# Designing a minibinder against a Streptomyces universal stress protein

The target is a universal stress protein from Streptomyces, or possibly one domain of it.

Target sequence: MIVLGSRKLSARQELFTAASVALPVTAHAHCPVVVVREWEHTVVAEPYLVVGVDGSPASQAAVDFAFEEAELRGAQVRALSVWQRPLLGVLDEEKALGECRETLYEAVAGRRESHPDVALHHEVMTGHPVEVLVRESQHALALVTGTRGLGGFAGMLLGSVSQGALHHAQCPVVTVPARDDRPSPPPH

Starting binder, 92 residues: QRYRVIYAETASFVIDRDDIEAGTVDEIDFDIDGERLTFDVDVLQLAPDLVLLLPSATDADGRTYDLIIEFELRPDGLAAAINGRPVRVVPL

Predicted starting complex, target first:
Amino acid sequence: MIVLGSRKLSARQELFTAASVALPVTAHAHCPVVVVREWEHTVVAEPYLVVGVDGSPASQAAVDFAFEEAELRGAQVRALSVWQRPLLGVLDEEKALGECRETLYEAVAGRRESHPDVALHHEVMTGHPVEVLVRESQHALALVTGTRGLGGFAGMLLGSVSQGALHHAQCPVVTVPARDDRPSPPPH
Amino acid sequence: QRYRVIYAETASFVIDRDDIEAGTVDEIDFDIDGERLTFDVDVLQLAPDLVLLLPSATDADGRTYDLIIEFELRPDGLAAAINGRPVRVVPL
């Protein structure tokens, strides 16, 4: 596990510093990376972790990390999937949302059994993944994301949601690589 | 240099590489089957060659759309992905 921090600087200097240090380390790490900002954020009395779930191998590793950390800290887990409405439409939105709920349930099902003392909330939300995860983690102990999702450019080592979270989150961000460190072959 | 970014056969928008590099993209106008939907854009410069746009729009029926657009700035062109799916980029 690697832990990084940033100092209190001007907004412009902080943005540049975070991009120049956190992104290269996170992109090449084979272990979880925790990025901590050195400014105040408020944590509520009943502590919780937020984890973003999209069905990818990295998001599954993120779920595993979140449950392990929640057990150690006596925190709750909030496992969130964010559904984005397709620009060109979908024939049946309720069916699409139902499939998203099934994927989320499958991602957390075995973890509830292996961590019975960890309180779990799981929910599908609609909106922008970065904005939703940042909003829902405002007072969390951490926002946990996989390093990659299901898509992106073949050469991109860190997914857009992870990068958006590192830039916008108001709590510590943990980026978790898939358990297999080997580069996957590009999808077709 | 200006490009047309083609999401699908019926949806596209035009963008200038200089505006991507400068981080001065405030709006993008999607042409969707002949009708325009204007997205308000937040820009993140993640690396010298990687820019992320976070467009949001609301249509006439009150439905909201939220996109993630990734741009890779190449010496000889521009590559793009929308919601993690690579898309076609055509110079104008």

The target's site includes an exposed loop from Q84 to L88, a stretch from T126 to E131, a loop carrying F153 and M156, and a helical surface from S160 to H168. The binder meets it mainly with β-strands.

All structures and binding effects here are computed and would need confirming by experiment. Each variant is compared with the reference, the best design up to that point. Changes are always in the binder.

## The target's R85–L88 loop

R63Q is written here as R63→Q, and the variant R63→Q + A80→L is a far poorer predicted binder than the starting design. In the reference, binder R63 lies against target R85, while A80 only grazes target F153. The variant cannot be placed reliably on the target, and the effects of the two changes cannot be separated.

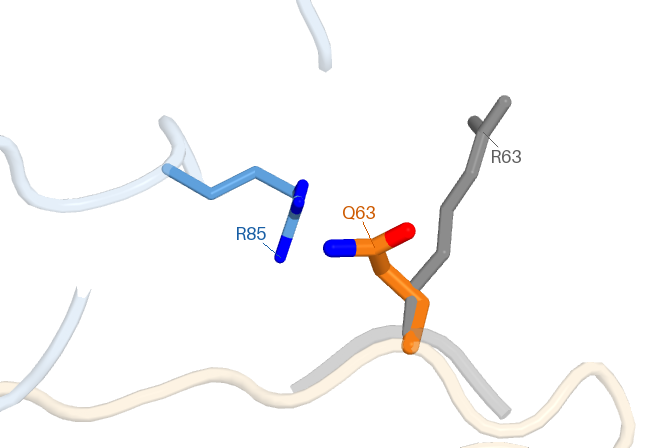
R63→Q laid onto the reference pose near target R85, with the old side chain gray, the new one orange and target residues blue. Dashes in these pictures mark polar contacts in a single prediction; the description keeps to bonds found in a majority of the models.

R63→Y alone also ranks far lower, with no dependable pose. Arginines can stack despite their like charges, and neither replacement tried keeps that group. This suggests that the pairing with target R85 needs more than a polar or flat side chain.

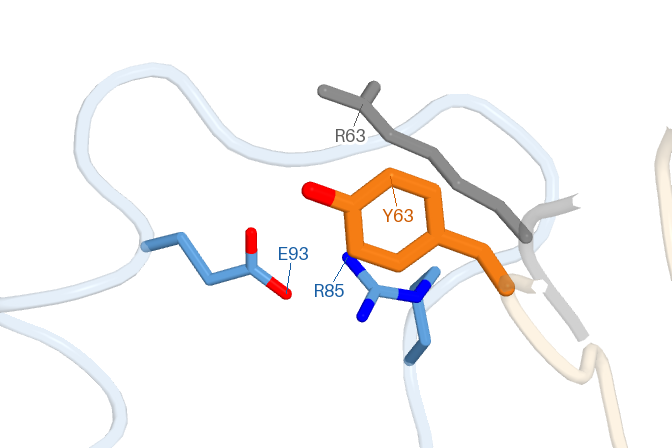
R63→Y with target R85 and E93.

I32→D is less likely to bind, by the model, and its placement is uncertain. Binder I32 joins Y7, F30, F39 and Y65 around target L87. A carboxylate is costly to shield from water and probably suits this hydrophobic cluster poorly.

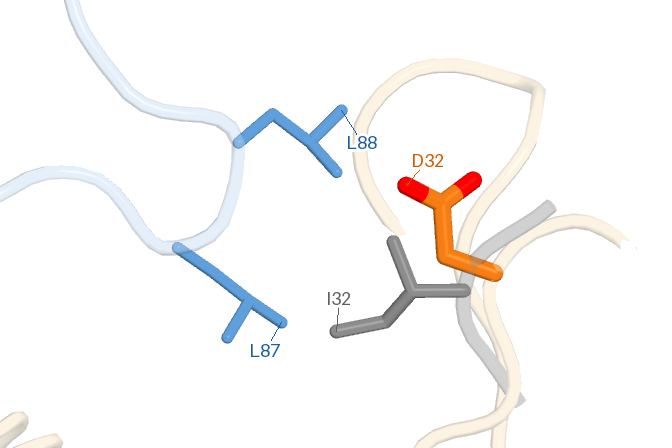
I32→D beside target L87 and L88.

## Around target F153, L87 and H128

E72→A ranks about level with the reference, which stays in place. On the binder's sixth strand, alanine rests against target F153 as glutamate does, so the acidic group appears dispensable here.

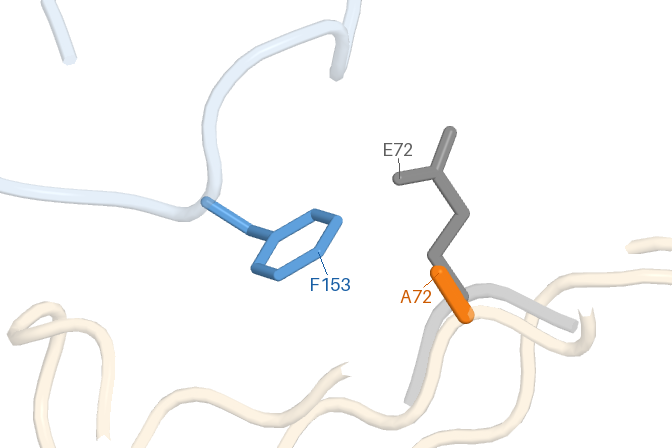
E72→A next to target F153.

F30→Y + P55→L is predicted to bind much more weakly and yields no trustworthy complex. In the reference, F30 presses on target L87 and P55 just brushes target H128. A hydroxyl in the hydrophobic cluster or extra bulk at 55 could be responsible, but neither is tested alone.

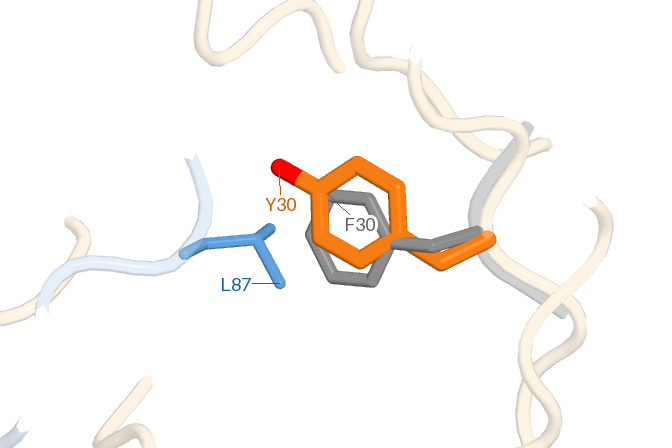
F30→Y laid onto the reference pose beside target L87.

S56→G is expected to reduce affinity sharply, again leaving the pose unresolved. Binder S56 has only marginal contact with target H128 and E131, too little to explain the result. Glycine may make the fifth strand too flexible.

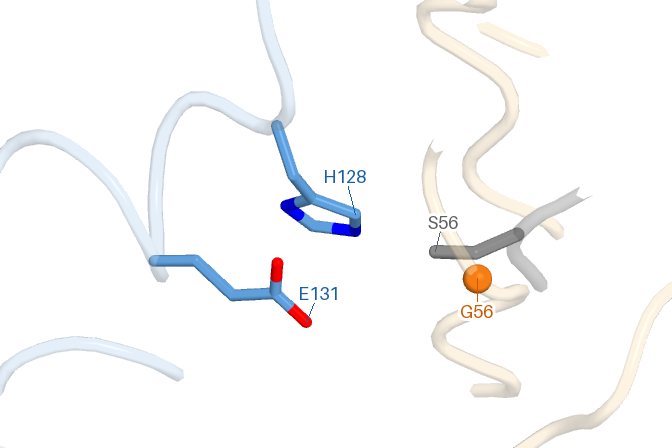
S56→G laid onto the reference pose near target H128 and E131.

A81→R is a better predicted binder and becomes the reference. Alanine on the seventh strand sits against target F153, whereas arginine finds no persistent partner in this model. The backbone hydrogen bond from binder G84 to target G152 also disappears, so the contacts do not account for the gain.

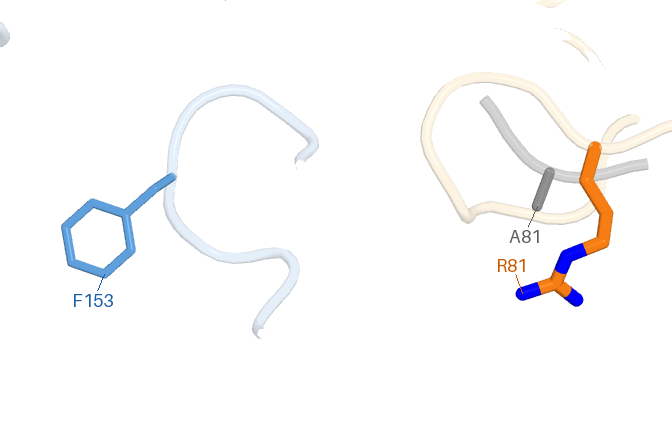
A81→R near target F153.

L37→A + I68→T ranks higher still, and both changes are carried forward. L37 scarcely reaches target L87, and alanine has no stable contact. At 68, isoleucine's packing against target H128 and P129 gives way to a hydrogen bond from threonine to target Q84. Threonine keeps the β-branching that suits a strand while adding a hydroxyl.

Elsewhere, binder L46 gains contact with target S160 and a backbone hydrogen bond to H167, though binder D42 comes near the like-charged target E131. The new polar contact at 68 is a plausible benefit, but the credit belongs to the pair.

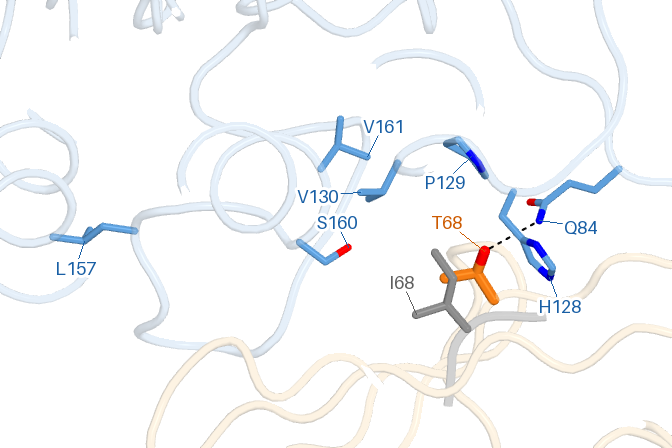
I68→T among target Q84, H128, P129 and neighboring residues.

P55→A is predicted to bind more tightly and is adopted as the reference. By now position 55 makes a backbone hydrogen bond to target H128, which alanine preserves. Binder T68 gains a hydrogen bond to H128, L67 exchanges its backbone bond to H128 for packing on target L87, and L50 reaches target S160. Removing proline's ring may let the strand settle more comfortably without adding bulk.

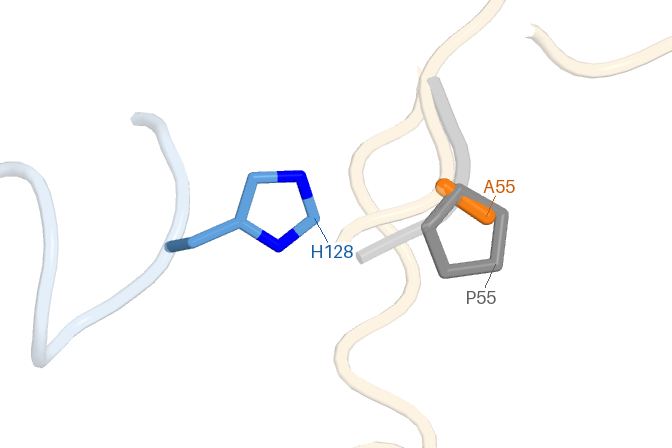
P55→A beside target H128.

## The S160–H168 helix and the binder's sixth strand

L50→D is a poorer predicted binder. Leucine covers target F153, M156 and S160, while aspartate instead hydrogen-bonds to target Q163. Binder R81 gains a bond to the target's G152 backbone, but L46 loses target G164 and H167, and E70 loses its bond to S160. The new polar contacts apparently do not repay these losses.

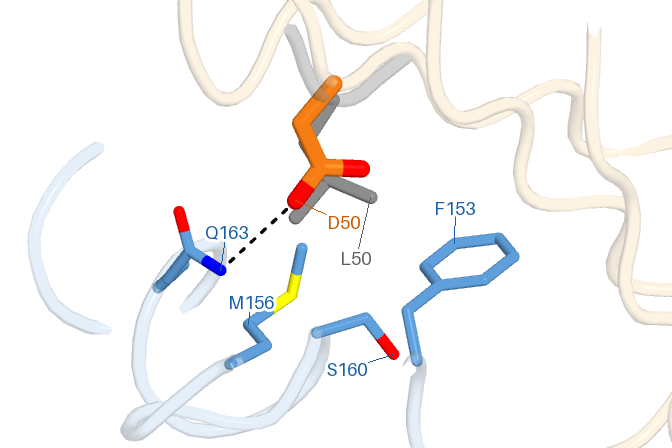
L50→D with target F153, M156, S160 and Q163.

L46→R + Y65→H is far less likely to bind, by the model, and has no reliable pose. In the reference, L46 lies along target S160, Q163, G164 and H167, while Y65 rests on target R85 and L87. Both replacements are more polar, and either could disturb this packing.

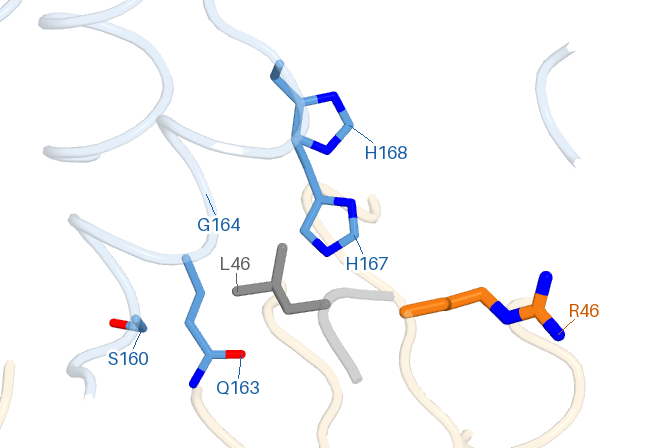
L46→R laid onto the reference pose along target S160, Q163, G164, H167 and H168.

T64→D + A79→F leaves predicted affinity essentially unchanged and is not kept. Position 64 bonds to target R85 through its backbone, which aspartate can do equally well. Phenylalanine at 79 contacts target F153, as alanine does. Binder R63 gains a salt bridge to target E93 and Y65 touches target P86, without evident net benefit.

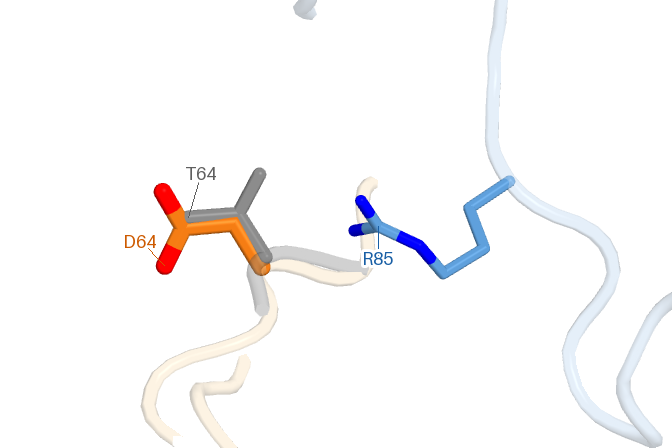
T64→D near target R85.

D66→W ranks much lower. Both residues lie against target G127 and H128, and tryptophan also reaches E131, but the backbone hydrogen bond to target Q84 is lost. So are binder S56's bond to H128 and the contacts of L50 with target S160 and R63 with target R85. Although R81 gains a bond to target G152, the large ring seems to push the surrounding interface out of position.

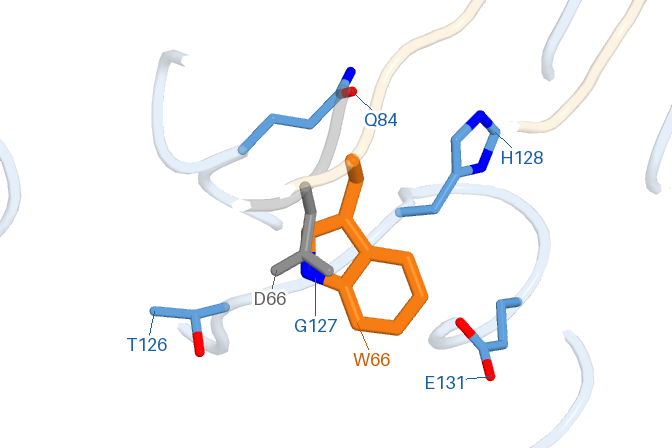
D66→W among target Q84, T126, G127, H128 and E131.

## Target H128 and the flanking surfaces

L54→Q is expected to reduce affinity greatly, and the complex becomes uncertain. Leucine on the binder's fifth strand fits against target H128 and E131. Glutamine is similar in size, so the loss suggests that a nonpolar, branched surface matters here even though the partners are polar.

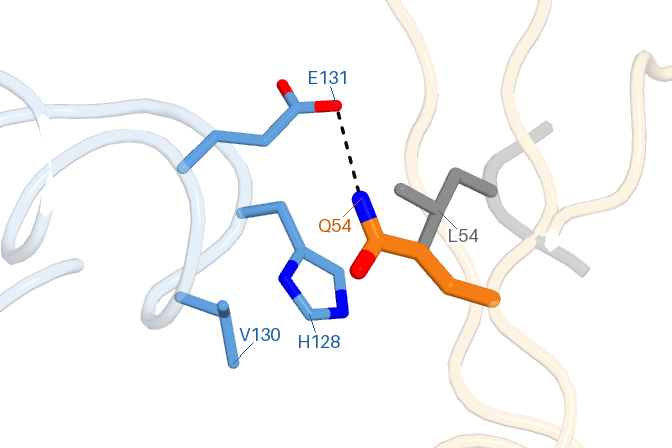
L54→Q near target H128, V130 and E131.

Y7→E + L52→Y is a much poorer predicted binder. Y7 contacts target L87 and L88 and hydrogen-bonds to the L87 backbone, whereas glutamate hardly reaches L87. Tyrosine at 52 keeps leucine's contact with target S160 and adds packing and a hydrogen bond to Q163. Binder Q45 also engages Q163 and L44 meets target V130, but L46 loses S160, Q163 and G164. Either the weakened hold on the loop or the rearrangement along the helix could underlie the drop.

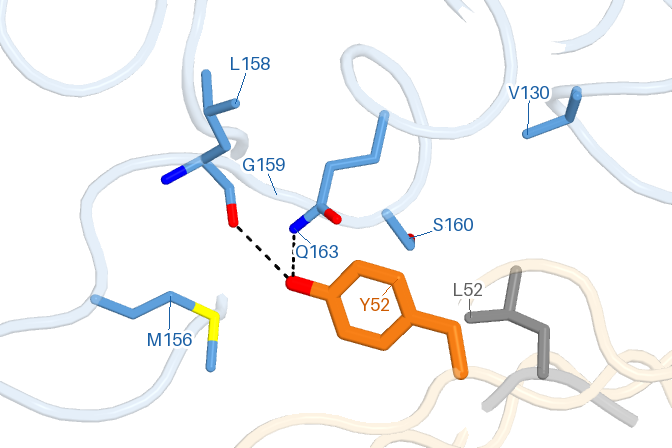
L52→Y with target S160, Q163 and nearby residues.

T68→V + E72→K is predicted to bind far more weakly. Valine resembles threonine in shape and still touches target H128, but cannot make its hydrogen bonds to Q84 and H128. Lysine at 72 keeps target F153 and loses M156. Binder Y7 and S56 lose their bonds to target L87 and H128, and L50 leaves S160, while R81 gains a bond to target G152.

The earlier tolerance of alanine at 72 points toward the missing hydroxyl at 68. However, adding a positive charge differs from removing a negative one, so lysine may contribute.

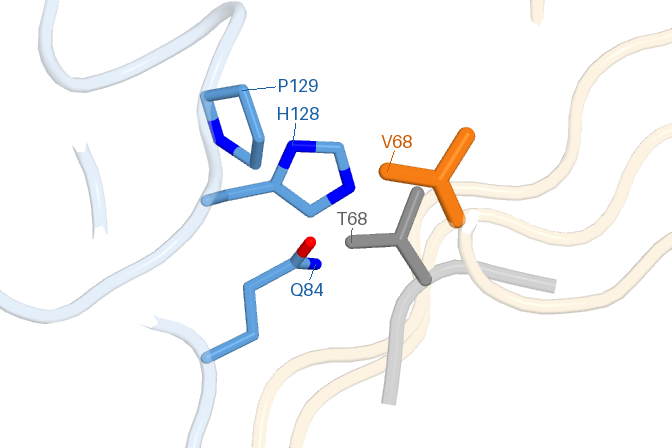
T68→V with target Q84, H128 and P129.

## The resulting design

The best design carries L37→A + P55→A + I68→T + A81→R. It ranks far higher than the starting binder, and its interface is modelled with confidence. In this complex, binder R81 lies against target G151, G152 and F153.

Final sequence: QRYRVIYAETASFVIDRDDIEAGTVDEIDFDIDGERATFDVDVLQLAPDLVLLLASATDADGRTYDLTIEFELRPDGLAARINGRPVRVVPL

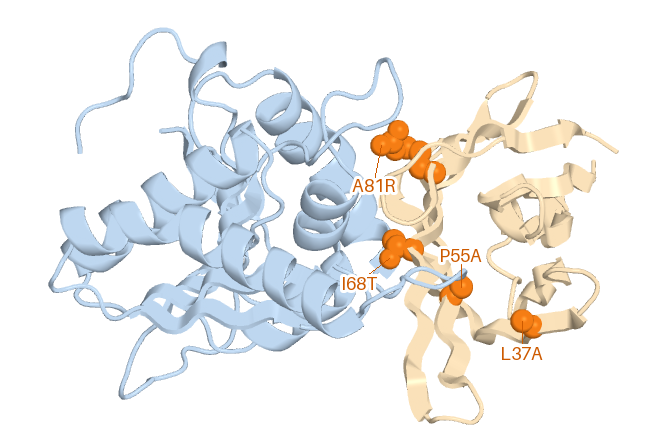
The whole final complex, with the target pale blue, the binder pale orange and side chains that differ from the start shown as orange spheres.

## What the target asks of a binder

The predictions favor a hydrophobic cradle for target L87, built from binder Y7, F30, I32, F39, Y65 and L67, with arginine at 63 beside target R85. They also favor leucines at 46, 50, 52 and 54, which span the target's helical surface, F153 and H128. The evidence is most direct for 32, 50, 54 and 63, where single changes lower the ranking.

Around target Q84 and H128, the preferred arrangement is compact and hydrogen-bonded: alanine at 55, serine at 56, aspartate at 66 and threonine at 68, the last supported only by paired changes. Near target F153, arginine is favored at 81, while 72 accepts alanine. Position 64, which acts through its backbone, and position 79 tolerate the pair of changes tried.

The models argue against acidic or polar replacements in the hydrophobic patches, glycine at 56 and a bulky ring at 66. A new hydrogen bond or a larger side chain offers little predicted benefit when it costs the packing around it.